# Mutations in a minibinder designed against a MoaD/ThiS family protein

The starting design was a helical minibinder of 63 residues, modelled against a MoaD/ThiS family protein from Spirochaetaceae.

Target sequence: MRRIDKGSCDGIFLSSVLQQGVLVEYMPGETVTSFILRILSLDPEGMEREVQTLILNNGCVDEPDSTRLVSGDTIVLSGAMPGLVGAMLRSNSPIKAMRKSMSSGEDRRIKVDGNLVRLKLFNTVLSDHKNDILELGFYAEDVV

Starting binder sequence: MSERMRAVLRILRRYHREWVRNGGDPNHPAVRKFLRVFREAQRAGVISLEELVAIFANGDDLQ

A model of the two together, with the target as the first chain:
Amino acid sequence: MRRIDKGSCDGIFLSSVLQQGVLVEYMPGETVTSFILRILSLDPEGMEREVQTLILNNGCVDEPDSTRLVSGDTIVLSGAMPGLVGAMLRSNSPIKAMRKSMSSGEDRRIKVDGNLVRLKLFNTVLSDHKNDILELGFYAEDVV
Amino acid sequence: MSERMRAVLRILRRYHREWVRNGGDPNHPAVRKFLRVFREAQRAGVISLEELVAIFANGDDLQ
Repeated sequence: MRRIDKGSCDGIFLSSVLQQGVLVEYMPGETVTSFILRILSLDPEGMEREVQTLILNNGCVDEPDSTRLVSGDTIVLSGAMPGLVGAMLRSNSPIKAMRKSMSSGEDRRIKVDGNLVRLKLFNTVLSDHKNDILELGFYAEDVV
Repeated sequence: MSERMRAVLRILRRYHREWVRNGGDPNHPAVRKFLRVFREAQRAGVISLEELVAIFANGDDLQ
């Protein structure tokens, strides 16, 4: 598994690999919120403003402040999604209840050694924070 | 991408465009039709929520 960071990123199309998914270390016991704040260098207000779409293992996250990461989790972060998908994933509507019905019940965690999660970034989170992830360092995903 | 996923996406894009043409009304029938098609495809293993987000995050796929 190749480690990629600011000093070792020759031949890497950063936006492409971050959309496909990369492996990032998480701290033991870290919650979804703590992870996001750390990897994106945000405070809670910034996270609320910028991370409009948050998916954990093909499901919406009800309580990110108390949901702890597990090895092999997949986390998807995006800003406000365009169109109908965006409207359905935001709060404050009858469609909010349907957010939960869009979740898959199947466990799709990947098999990895160590405290690693798969991170995917899209939209404004990708464009605004891709260099934060490069600075942090990550591994190219080698799963299938 | 599988041929089954492409077929599902064509239908989902149609309902998305219908919703847009009707002013983005959250109560428009296209919303329920979109959700029904997506949920059926999801249960069949054709598309996941993760994949839906990835595809629709790129506005070029909404044409």

The binder's first helix lay against target G83, L84 and A87. Its second ran from target L84 and V85 to M98, S101 and M102. Its third covered target I55, M81, V85 and F122 and reached the basic pair R118 and K120.

All structures and binding effects described here came from computation, with none measured. Each candidate was made from, and compared with, the best design so far, called the parent. Mutated positions always belong to the binder.

## 1. Position 19

The first candidate changed W to Y at position 19, where the tryptophan in helix 1 rested against target G83, L84 and A87. With this mutation, predicted affinity was preserved. Tyrosine lost target A87 but still covered G83 and L84, suggesting that a smaller aromatic ring could serve. The parent was kept.

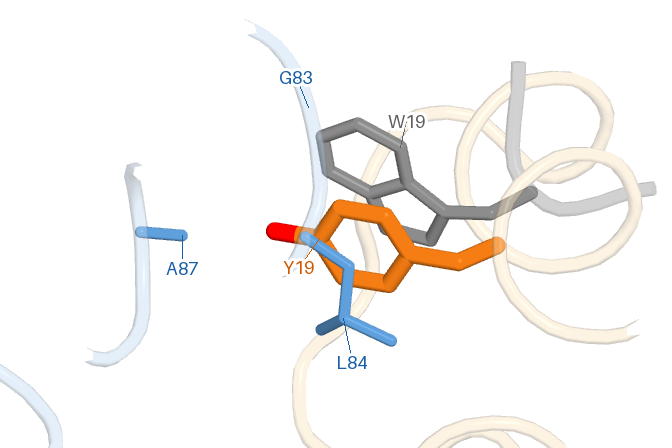
W to Y at position 19 beside target G83, L84 and A87, with the old side chain gray, the new one orange and target residues blue. The close-ups each come from a single predicted structure, whose polar contacts are dashed; a bond that most other predictions lack is treated as absent in the text.

## 2. Position 50

The mutation was E to D at position 50 in helix 3, whose glutamate formed salt bridges with target R118 and K120. It pushed predicted binding neither up nor down and was not adopted. Aspartate paired with target R108 and K120, while binder Q42 gained a hydrogen bond to target N58. This basic patch apparently offered partners for either acid.

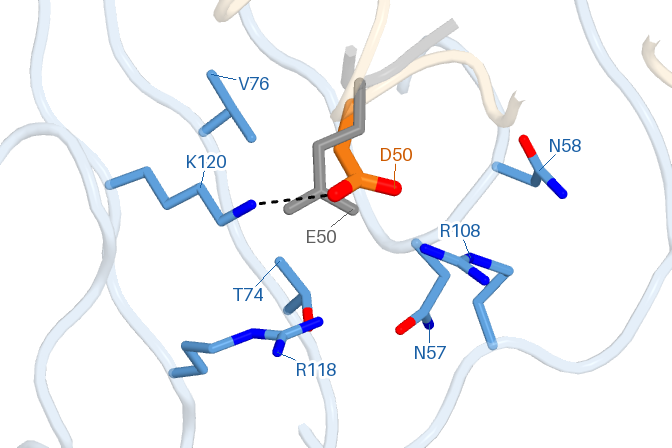
E to D at position 50, with target R108, R118 and K120.

## 3. Position 35

In helix 2, L to M at position 35 replaced a leucine touching target M98 and M102. As modelled, it appeared to leave binding unaffected. The flexible methionine also reached target M88 and S101, but the broader contact brought no evident benefit, and the parent stood.

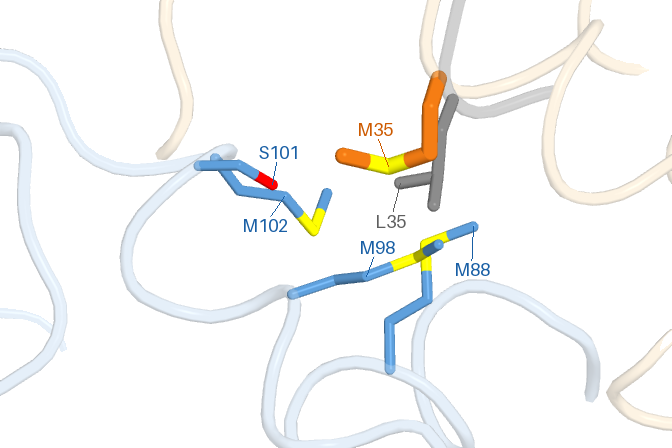
L to M at position 35, with target M88, M98, S101 and M102.

## 4. Positions 49 and 50

This candidate combined L to G at position 49 with E to Q at position 50. The leucine had nestled against target I55, N58, G59 and M102, and the glutamate had paired with target R118 and K120. Introducing both gave a decline in predicted binding, and they were discarded. The binder could not be placed reliably, so its new contacts were unknown. Losing a hydrophobic side chain, losing a charge or loosening the helix with glycine could each have contributed.

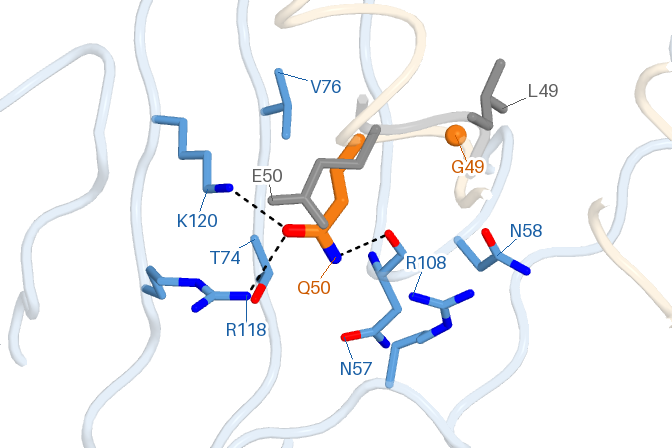
L to G at position 49 and E to Q at position 50, with target N58, R118 and K120.

## 5. Position 62

L to I at position 62 altered a loop residue near the C terminus that had no consistent contact with the target. When it was introduced, the predicted complex was about as tight as before. Isoleucine made no lasting contact either, which probably explained the indifference. The parent was retained.

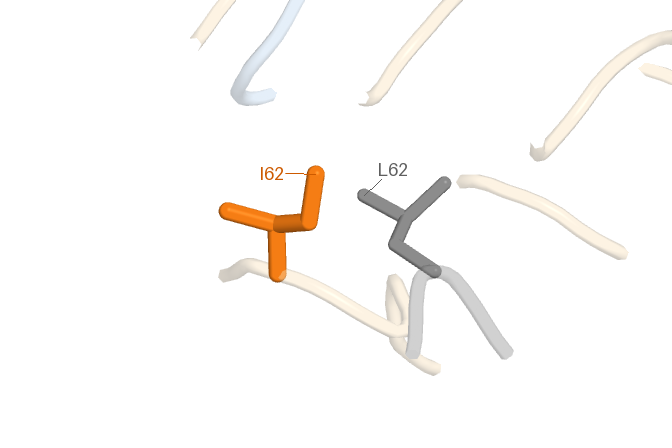
L to I at position 62, with the old binder overlaid on the new pose and no target residue near enough to draw.

## 6. Positions 34 and 35

F to E at position 34 was paired with L to R at position 35. The phenylalanine had touched target L84, V85 and M88, and the leucine target M98 and M102. Relative to the parent, predicted binding persisted essentially unchanged, and neither mutation was kept.

The pose shifted, however, and neither charged residue held a steady contact. Binder W19 left target G83 and L84, H16 moved from target G83 to L84, and Y15 touched target M98 and hydrogen-bonded to its backbone. The rearrangement may have compensated, so the result did not show that the original pose tolerated these charges.

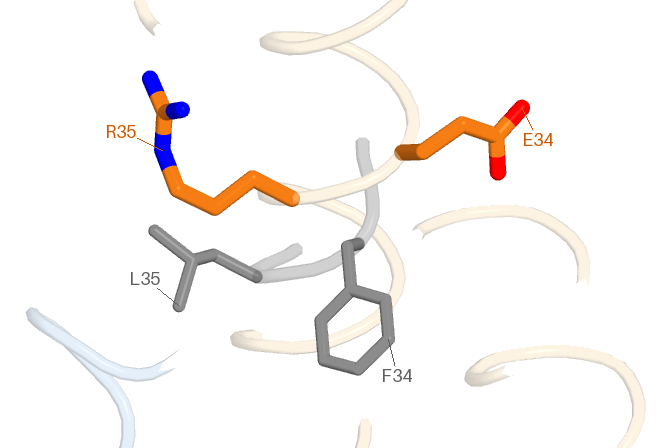
F to E at position 34 and L to R at position 35, with the old binder overlaid on the new pose and no target residue near enough to draw.

## 7. Positions 35 and 61

Here L to N at position 35 accompanied D to L at position 61. The leucine had contacted target M98 and M102, whereas the loop aspartate had no regular partner on the target. With both in place, computed affinity held level, and the parent remained. Binder N35 kept target M98, lost M102 and hydrogen-bonded to S101, perhaps an even exchange. Binder L61 stayed unengaged.

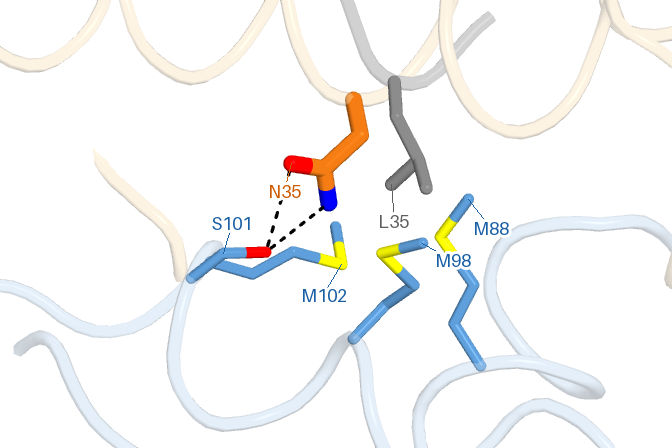
L to N at position 35, with target M88, M98, S101 and M102.

## 8. Positions 19 and 34

The mutations were W to I at position 19 and F to M at position 34. The tryptophan had covered target G83, L84 and A87, and the phenylalanine target L84, V85 and M88. Together they pushed predicted binding downward and were dropped. No dependable pose emerged. Removing both rings around target L84 plausibly weakened packing, although their separate effects were unresolved.

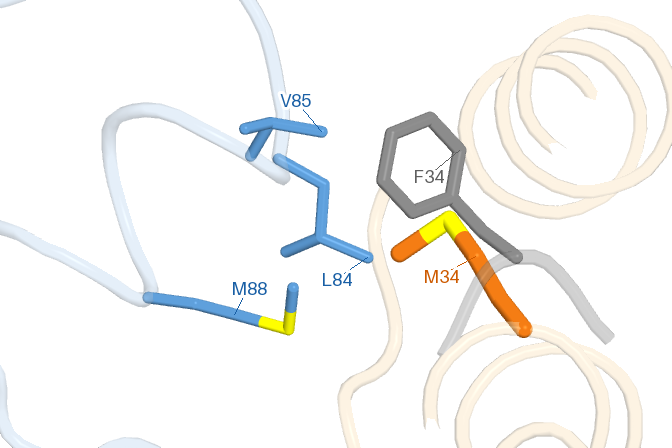
F to M at position 34, with target L84, V85 and M88.

## 9. Positions 42 and 50

Q to E at position 42 was combined with E to D at position 50. The glutamine had hydrogen-bonded to the backbone of target M102, and the glutamate had bridged to target R118 and K120. In the model, the pair appeared to leave binding unaffected, so the parent stayed.

Binder E42 touched target S103 and hydrogen-bonded to target N58 and the S104 backbone, while binder D50 retained only the K120 salt bridge. Target M102 gained contact with binder R39 and lost it with L49. These gains and losses may have cancelled.

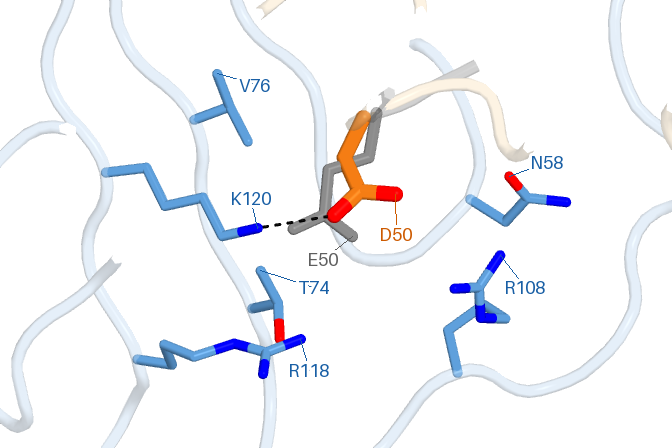
E to D at position 50, with target R108, R118 and K120.

## 10. Position 35

L to E at position 35 put an acid in place of the leucine touching target M98 and M102. Introducing it gave an improvement in predicted binding, and this candidate became the parent.

Glutamate kept both methionine contacts and hydrogen-bonded to target S101. Binder Q42 gained a hydrogen bond to target N58, while E50 lost its nonpolar contact with target K120. Asparagine had also bonded to target S101 without a gain, so that bond alone was an insufficient explanation. The longer glutamate may have helped by combining it with contact to both methionines.

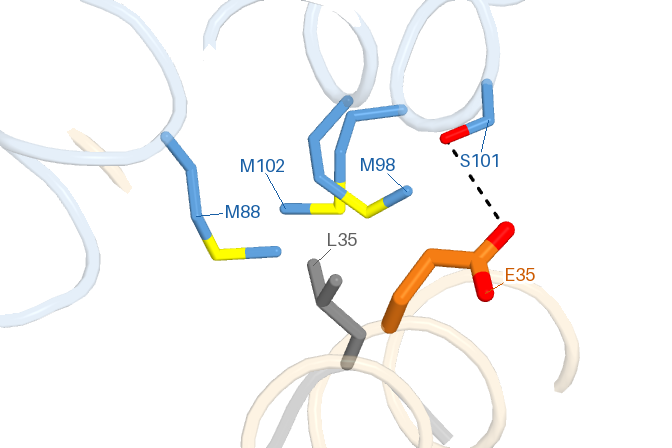
L to E at position 35, with target M88, M98, S101 and M102.

## 11. Position 52

L to P at position 52 replaced a helix 3 leucine that leaned against target V85. When it was introduced, the predicted complex was much weaker, and the candidate was rejected. No trustworthy pose was obtained. Proline lacks the amide hydrogen needed for helical bonding and probably distorted a helix that supplied much of the interface.

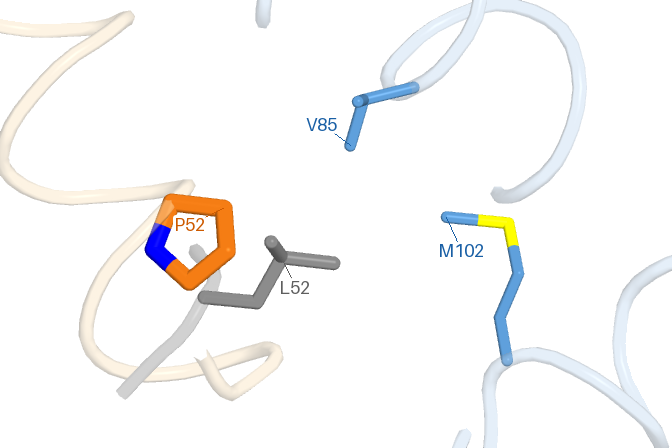
L to P at position 52, with target V85 and M102.

## 12. Positions 50 and 51

This candidate carried E to R at position 50 and E to N at position 51. In the parent, binder E50 touched target T74 and formed salt bridges with R118 and K120, while binder E51 paired with target R108. Relative to that design, predicted binding deteriorated, and the pair was set aside.

Arginine contacted target N57, N58, T74 and V76 and hydrogen-bonded to the N57 backbone, but brought positive charge close to R118 and K120. Asparagine found no stable partner. Repulsion and lost salt bridges probably outweighed the new contacts, though neither mutation was tested alone.

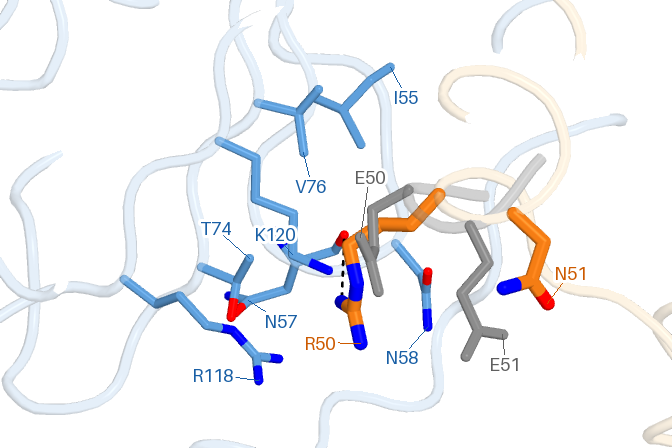
E to R at position 50 and E to N at position 51, with target N57, N58, T74, V76, R118 and K120.

## 13. Positions 16 and 39

H to N at position 16 came with R to K at position 39. In the parent, the histidine touched target G83 and hydrogen-bonded to the L84 backbone, while the arginine lay against target S101 and bonded to its backbone. With these mutations, predicted affinity climbed sharply, and both were carried into the new parent.

Binder N16 kept the bond to the target L84 backbone, and K39 hydrogen-bonded to target S101. Elsewhere, the binder E50 backbone bonded to target N58, and binder L62 reached target P82. Binder E35 lost its packing against target S101 and M102, and Q42 its bond to target N58. The smaller side chains may have allowed better seating, but the contacts did not clearly explain so large a gain, and neither mutation could be credited alone.

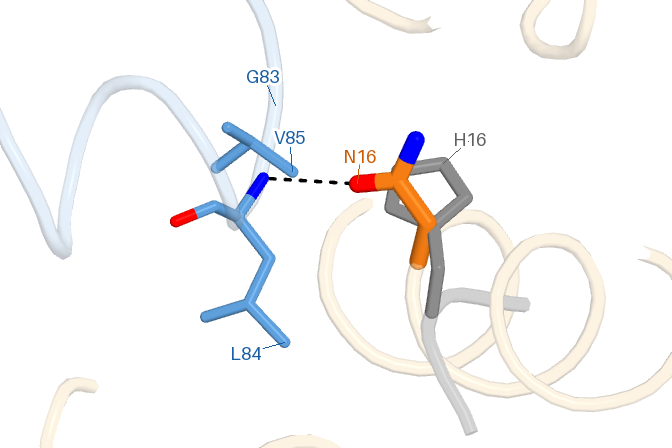
H to N at position 16, with target G83, L84 and V85.

## 14. Position 19

W to V at position 19 exchanged the ring covering target G83, L84 and A87 for a small branched side chain. It pushed predicted binding steeply downward and was not retained.

Valine reached only target L84. Despite some new contacts elsewhere, binder V31 lost target I95, and E50 lost its backbone bond to target N58 and its salt bridge to R118. Given the earlier tolerance of tyrosine, a broad ring seemed to matter here, probably because it could lie over target G83, which has no side chain.

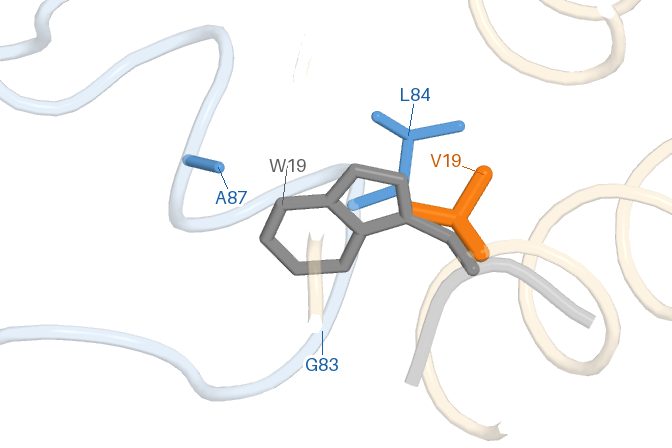
W to V at position 19, with target G83, L84 and A87.

## 15. Position 62

L to Y at position 62 altered the loop leucine that now touched target P82. As modelled, it appeared to impair binding, so leucine was kept. Tyrosine made no persistent contact, and backbone hydrogen bonds from binder E50 to target N58 and from binder A57 to target N123 disappeared. The bulkier ring may have fitted poorly beside the proline. The neutral isoleucine result had come from a parent without this contact.

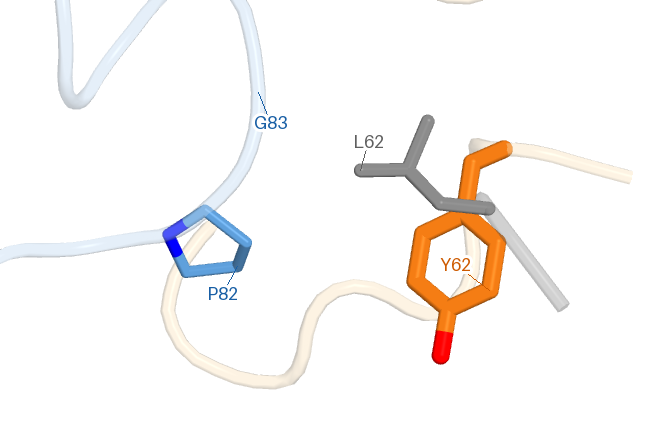
L to Y at position 62, with target P82 and G83.

## 16. Position 38

F to I at position 38 replaced a helix 2 phenylalanine resting against target M102. Introducing it gave a large decline in predicted binding, and the parent was kept.

Isoleucine still touched target M102, and binder V53 gained target V76 and F122. However, binder F34 lost target M102, L49 lost target L89, and the E50 backbone lost its bond to target N58. Aromatic rings pair well with methionine, and this one may also have held neighbouring side chains in place.

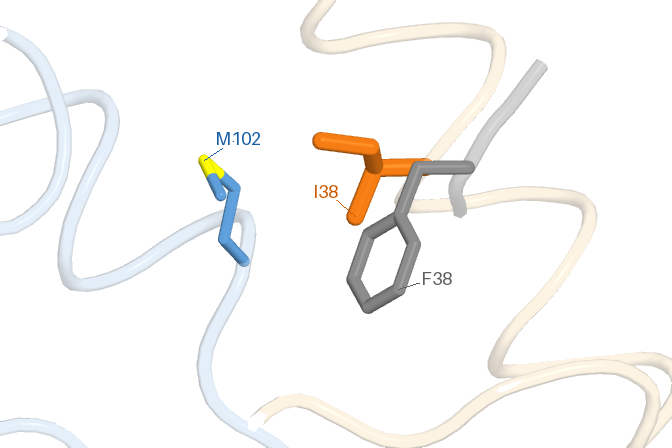
F to I at position 38, with target M102.

## 17. Positions 19 and 59

W to I at position 19 was combined with G to V at position 59. The tryptophan had spanned target G83, L84 and A87, and the loop glycine only grazed target P82. When both were introduced, the predicted complex was much weaker, and they were not adopted.

Binder I19 touched only target L84, and V59 had no steady contact. Binder V31 lost target I95, F34 lost target M102, and the E50 backbone lost its bond to target N58. The resemblance to valine at position 19 pointed to the missing ring, although restricting the loop could also have contributed.

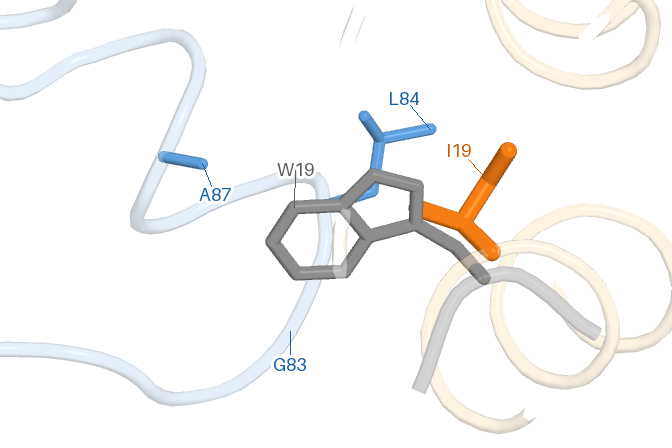
W to I at position 19, with target G83, L84 and A87.

## The final design and what the target favored

The best design was candidate 13, carrying H to N at position 16, L to E at position 35 and R to K at position 39. It was predicted to bind far better than the starting design, with a confidently modelled interface.

Final binder sequence: MSERMRAVLRILRRYNREWVRNGGDPNHPAVRKFERVFKEAQRAGVISLEELVAIFANGDDLQ

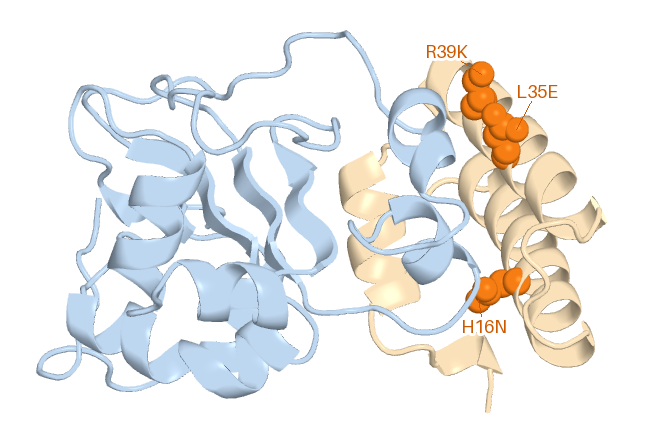
The whole final complex, with the target pale blue, the binder pale orange and side chains that differ from the start as orange spheres.

The predictions favored aromatic side chains at binder position 19, over target G83 and L84, and at position 38, against target M102. Binder F34, L49 and L52 extended the hydrophobic core, although their packing was never tested in isolation, and V31, V53, A54, F56 and A57 made contacts that were never varied.

Around that core, the predictions favored glutamate at binder position 35 near target S101, together with the N16 and K39 pair. An acid at binder position 50 suited target R118 and K120, and leucine at position 62 suited target P82. They argued against branched aliphatic replacements at positions 19 and 38, proline at 52, tyrosine at 62 in the final design, and trading the acids at 50 and 51 for basic and neutral side chains.